# Refining a nanobody against a Corynebacterium AMIN-like protein

The nanobody in this study covered a patch of strands and neighbouring loops on an AMIN-like domain-containing (lipo)protein from Corynebacterium. The patch offered nonpolar side chains, backbone groups available for hydrogen bonding, and some polar and charged residues. Binding was never measured, and every structure and outcome described here came from computational prediction.

Target sequence, possibly a single domain of the protein: MIPIGMIVGNYDDYDQVTINFAGTNTPEWTAEYIDNPTQQGSGRPIKYDGDHALNLYIKNVAMPFEVGRDDPNLSPVPGIGSAVSEVRSGGTFEGQAQFVIGLKDSKHPYKVHTEQNPTRLIIDVQH

Starting nanobody: QVQLVESGGGLVQPGRSLRLSCAASGYLIAYYNMAWYRQAPGKQRELVASITPGGGTNYADSVKGRFTISRDNGKNTVYLQMNSLKPEDTAVYYCNVLPSPYWGQGTQVTVSS

Folding the sequences together gives this model.
Amino acid sequence: MIPIGMIVGNYDDYDQVTINFAGTNTPEWTAEYIDNPTQQGSGRPIKYDGDHALNLYIKNVAMPFEVGRDDPNLSPVPGIGSAVSEVRSGGTFEGQAQFVIGLKDSKHPYKVHTEQNPTRLIIDVQH
Amino acid sequence: QVQLVESGGGLVQPGRSLRLSCAASGYLIAYYNMAWYRQAPGKQRELVASITPGGGTNYADSVKGRFTISRDNGKNTVYLQMNSLKPEDTAVYYCNVLPSPYWGQGTQVTVSS
Repeated sequence: MIPIGMIVGNYDDYDQVTINFAGTNTPEWTAEYIDNPTQQGSGRPIKYDGDHALNLYIKNVAMPFEVGRDDPNLSPVPGIGSAVSEVRSGGTFEGQAQFVIGLKDSKHPYKVHTEQNPTRLIIDVQH
Repeated sequence: QVQLVESGGGLVQPGRSLRLSCAASGYLIAYYNMAWYRQAPGKQRELVASITPGGGTNYADSVKGRFTISRDNGKNTVYLQMNSLKPEDTAVYYCNVLPSPYWGQGTQVTVSS
């Protein structure tokens, strides 16, 4: 599977980040707060908009060329709610995609889950 | 709340025009690919038109030259201008944030003589 989109939505009690995938695999993920995120492999800093960064790592990700797709060109998207300032791609390295979720003010509580049809990873970041 | 609300559908005679609107809330459409889909009874939902953040457009062959997708980022709204309507254009029309799985109620377009 490959990531094909990022959406940030504002809800009453949380901001929701959705990562959309092409493919039918179930995402295996890890998430942690790391305020100075770095690109996998290169170790170069990842700049983000926000006061804190939630780092999301997703396994079983193919490179676009491995599945006959063009680069999805995942440009950063801003949030308009009180918790998420932006979401950006950190790229894919050795089958693992990285996303950086910039947060406003504090390290908000969050929940992560997956859904199918289509495959997506959903992060609810509490206000 | 994240929401897309389609409007502007109706019953019209062949050859007439309709303009559909899709009002978005909860996110800024300026940053996303937006699209119109349609679904006729007993058929799969099909892509009709799409528009990128940069203004690039794409159309299904069946509507090319007759339909125009546009958006107004200040109103957070996407439009579909449908000219020269034909009976085969009869469907429920949905707008969507590509590649979102979230669908609204849609707006019915019926073209009949």

At the outset, the binder's CDR1 loop hydrogen-bonded to the backbone of target V8 and N10 and lay against target I7, V77, P78 and I80. CDR3 reached target I4, I7, Q16, N20, P118 and R120, while the framework's N-terminus met target G9, Y11 and D12. Each step applied one or two swaps to the best design so far.

## Step 1: Y32G

The CDR1 swap Y32G was predicted to weaken binding greatly. The tyrosine had rested against target I7 and V77 and hydrogen-bonded to the backbone of target V8. With glycine, the binder could not be placed reliably, suggesting that this side chain was an anchor. Y32 stayed.

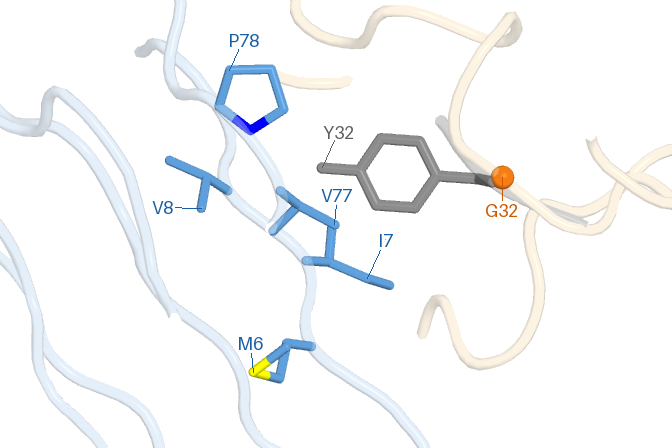
Y32G laid onto the earlier pose, with the old side chain in gray, the new residue in orange and target M6, I7, V8, V77 and P78 in blue. Dashes in these pictures mark polar contacts in a single prediction; the description keeps to bonds found in a majority of the models.

## Step 2: G26Y and P99Q

Combining G26Y in CDR1 with P99Q in CDR3 was inferior by the score. Binder G26 had shared a backbone hydrogen bond with target N10, and P99 had touched target I4 and N20. The variant had no dependable pose, and neither swap could be blamed alone. Both were dropped.

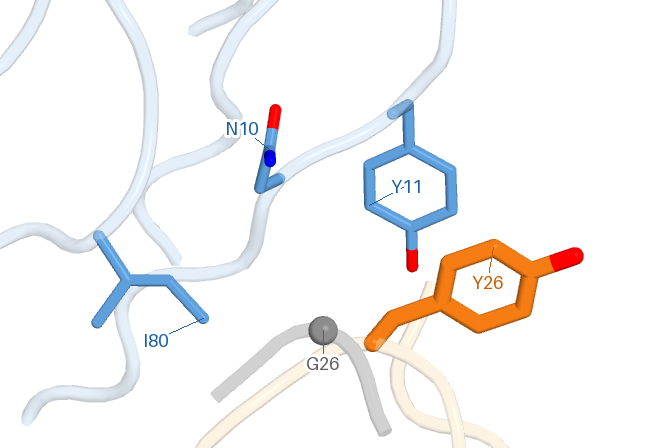
G26Y beside target N10, Y11 and I80.

## Step 3: G26W

G26W alone was predicted to weaken binding and was discarded. No trustworthy pose showed whether the backbone bond to target N10 survived. Tryptophan may have been too bulky for this part of the loop.

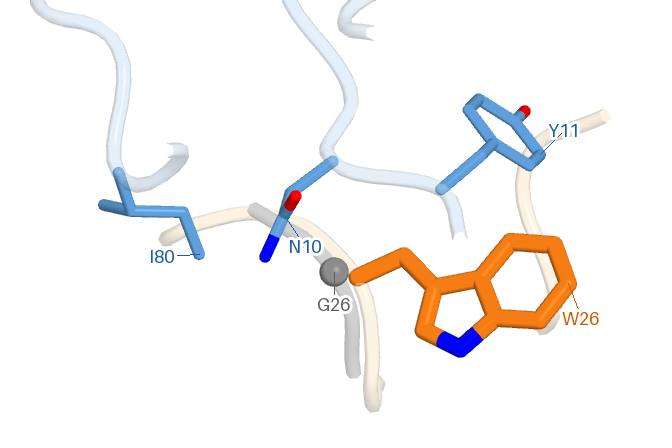
G26W near target N10, Y11 and I80.

## Step 4: G26H

G26H was superior by the score and became the best design so far. Histidine kept the backbone pairing with target N10, added a hydrogen bond to that residue's backbone and leaned against target Y11. A moderately sized side chain apparently reached surface that glycine left uncovered.

Elsewhere, binder Q1 gained backbone hydrogen bonds to target Y11 and Q16, and binder V2 traded target Y11 for I7. Binder P99 lost contact with target N20, as did binder P101 with target R120.

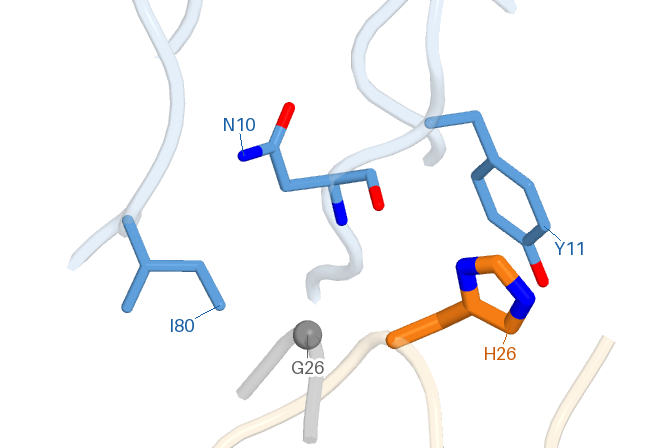
G26H with target N10, Y11 and I80.

## Step 5: Y31L

Y31L in CDR1 left the score essentially unchanged. Leucine lay against target P78 just as tyrosine had, so this contact seemed to need nonpolar surface more than an aromatic ring. Y31 was retained.

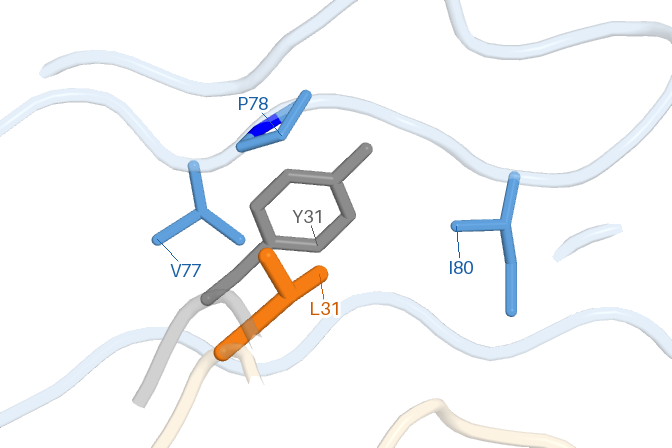
Y31L beside target V77, P78 and I80.

## Step 6: L28I

L28I in CDR1 proved inferior by the score and was dropped. Both isomers touched target I80, and binder V2 even gained a backbone hydrogen bond to target Y11, so the contacts did not explain the decline. Isoleucine branches closer to the backbone, which may have suited the loop less well.

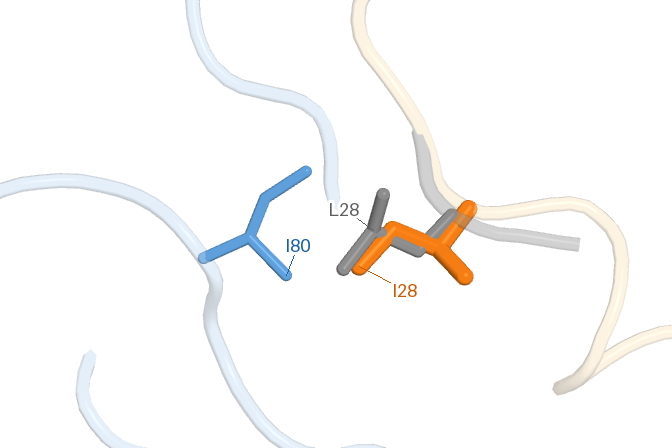
L28I next to target I80.

## Step 7: Y27V

Y27V, also in CDR1, was predicted to weaken binding sharply. Tyrosine had touched target I7, whereas the valine variant found no convincing placement. A short, purely nonpolar side chain may have been unable to replace that contact. Y27 stayed.

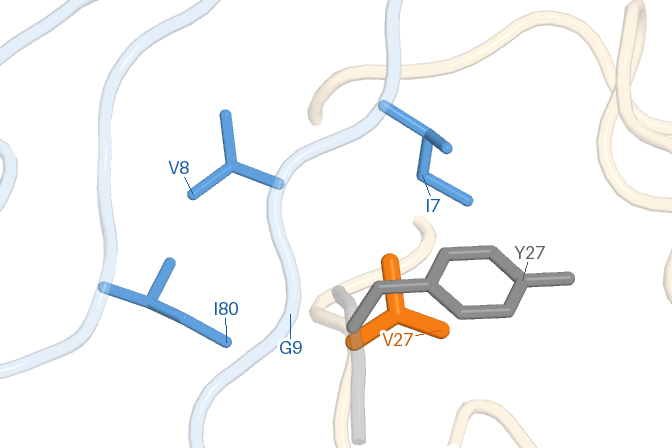
Y27V near target I7, V8, G9 and I80.

## Step 8: Y32E and Y102H

Y32E in CDR1 together with Y102H in CDR3 was far inferior by the score, and both were rejected. Binder Y32 had engaged target I7, V8 and V77, while Y102 had lain against target P118 and R120 and hydrogen-bonded to the arginine. No reliable pose remained. A charge beside nonpolar I7 and V77 was plausibly costly, but its effect could not be separated from that of Y102H.

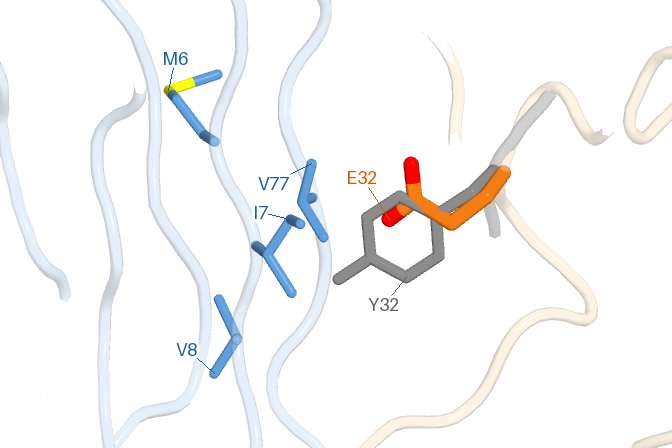
Y32E laid onto the earlier pose, with target M6, I7, V8 and V77.

## Step 9: Y27T

Y27T came out about level with the best design so far and was not adopted. Threonine exchanged the contact with target I7 for a hydrogen bond to the backbone of target V8. Binder V2 also gained a backbone hydrogen bond to target Y11, and binder Y31 reached target I80. Since threonine resembles valine in shape, its hydroxyl probably explained why it was tolerated better.

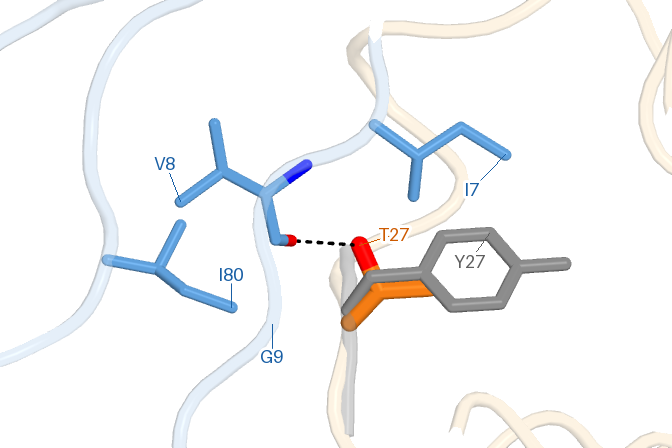
Y27T near target I7, V8, G9 and I80.

## Step 10: V97N and P99L

The CDR3 swaps V97N and P99L were predicted to strengthen binding, and both were carried forward with H26. Position 97 only grazed target I7 before and after. Proline at 99 had touched only target I4, whereas leucine spread across I4, G5, I7 and N20. Binder P101 regained target R120, although Q1 lost its backbone bonds to target Y11 and Q16, and V2 left target I7.

Leucine's broader cover of this largely nonpolar strand surface was a likely cause, but neither swap was tested alone.

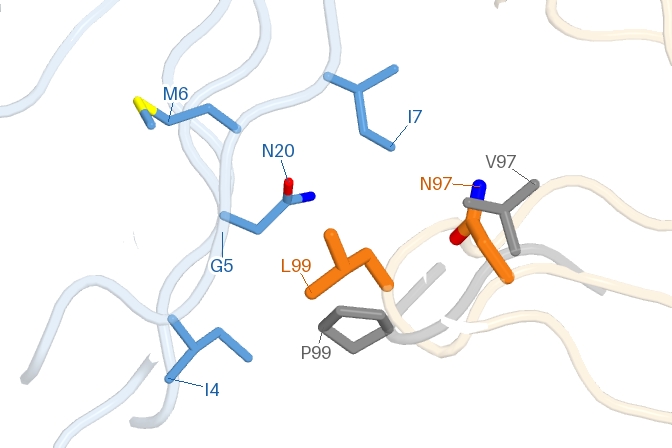
P99L and V97N, with the old binder laid onto the new pose, by target I4, G5, M6, I7 and N20.

## Step 11: H26G and L99H

Pairing H26G with L99H was far inferior by the score, and neither was kept. Glycine preserved the backbone pairing with target N10 but gave up the extra hydrogen bond and the contact with target Y11. Histidine at 99 reached only target I4. Binder V2 picked up target G9 and Y11, while binder Y102 lost its hydrogen bond to target R120. Thinner contact in both loops may have contributed.

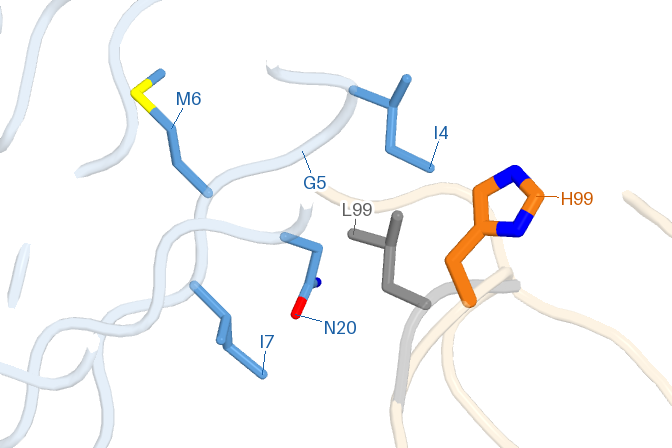
L99H beside target I4, G5, M6, I7 and N20.

## Step 12: L99E

L99E was predicted to weaken binding, so leucine stayed. The binder shifted, and glutamate merely brushed target I4 and N73 instead of covering leucine's patch. Binder Y27 gained contact with target I7, while P101 lost target R120. The patch seemed poorly suited to a carboxylate, which is costly to remove from water.

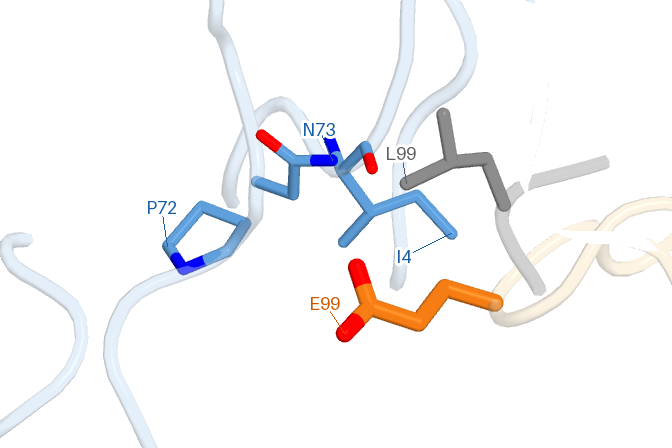
L99E, with the old binder laid onto the new pose, near target I4, P72 and N73.

## Step 13: H26W

H26W was inferior by the score and was set aside. Tryptophan kept the backbone pairing with target N10 and covered target I7 and G9 as well as Y11, but lost histidine's extra hydrogen bond. As in step 3, bulk may have been the problem, despite the wider contact.

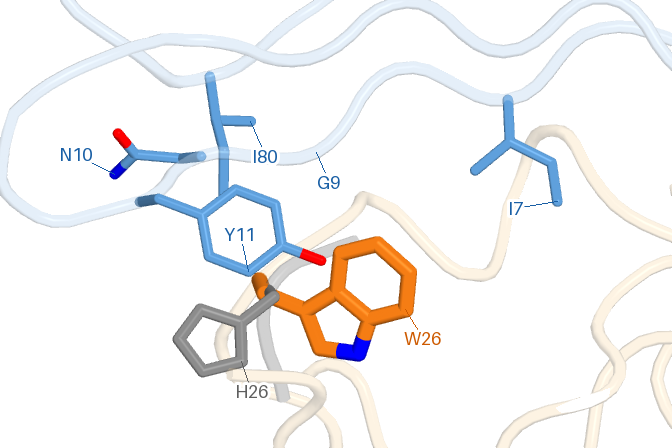
H26W among target I7, G9, N10, Y11 and I80.

## Step 14: Y27F and S100D

Y27F in CDR1 with S100D in CDR3 was predicted to weaken binding, and both were dropped. Either ring at 27 only skimmed target V8 and I80, with phenylalanine also brushing I7. Serine at 100 had grazed target I7, while aspartate made no consistent contact. Binder Y102 lost its hydrogen bond to target R120, but binder Q1 and Y32 gained bonds to target Y11 and the M6 backbone, respectively. These mixed changes singled out neither swap.

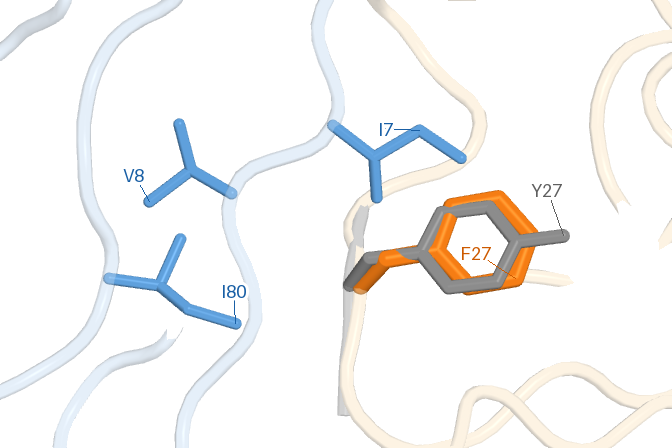
Y27F beside target I7, V8 and I80.

## Step 15: H26L

H26L was superior by the score and was carried forward. Leucine held the backbone pairing with target N10 and the contact with target Y11, so histidine's extra hydrogen bond appeared dispensable. Binder Q1 now lay against target Y11 and hydrogen-bonded to target D12, and framework Q3 bonded to target Y11. A medium-sized nonpolar side chain may have helped the N-terminus settle on this target loop.

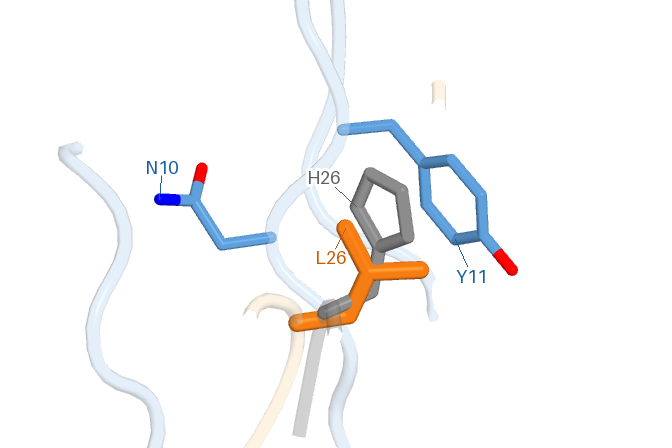
H26L with target N10 and Y11.

## Step 16: L98E

L98E in CDR3 was predicted to strengthen binding and was kept. Neither residue touched the target consistently, so the contacts offered no explanation. An indirect effect on the loop's shape was possible.

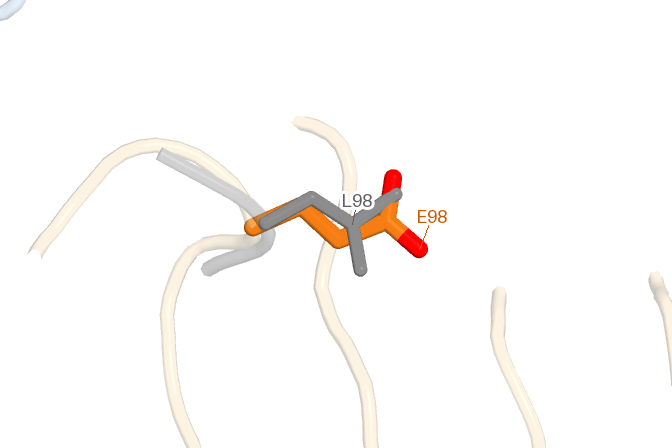
L98E, with no target residue close enough to be drawn.

## The final design

The best design overall carried G26L, V97N, L98E and P99L. It was far superior to the start by the score, although its interface was predicted with only moderate confidence.

Final nanobody: QVQLVESGGGLVQPGRSLRLSCAASLYLIAYYNMAWYRQAPGKQRELVASITPGGGTNYADSVKGRFTISRDNGKNTVYLQMNSLKPEDTAVYYCNNELSPYWGQGTQVTVSS

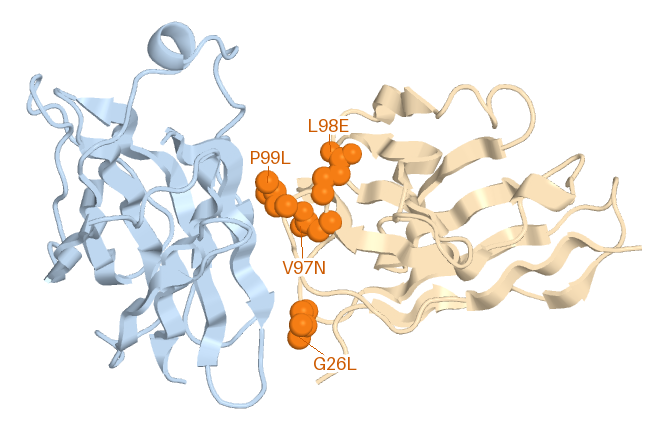
The final complex, with the target in pale blue, the binder in pale orange and the side chains that differ from the start as orange spheres.

## What this target wants from a binder

In CDR1, the predictions favored tyrosine at 32 against target I7, V8 and V77, and leucine over isoleucine at 28 against target I80. Position 26 did best with a medium-sized side chain, especially leucine, touching target Y11 while its backbone paired with target N10. Position 31 accepted tyrosine or leucine, and 27 accepted tyrosine or threonine.

In CDR3, they favored leucine at 99 across target I4, G5, I7 and N20 and, for unclear reasons, glutamate at 98. Binder P101 and Y102 near target R120, and binder Q1 and Q3 near target Y11, completed the modelled interface, though none was tested alone.

The predictions argued against glycine at 32, valine at 27, tryptophan at 26 and glutamate at 99. Glutamate at 32 and glutamine or histidine at 99 also looked unpromising, but were seen only in paired swaps.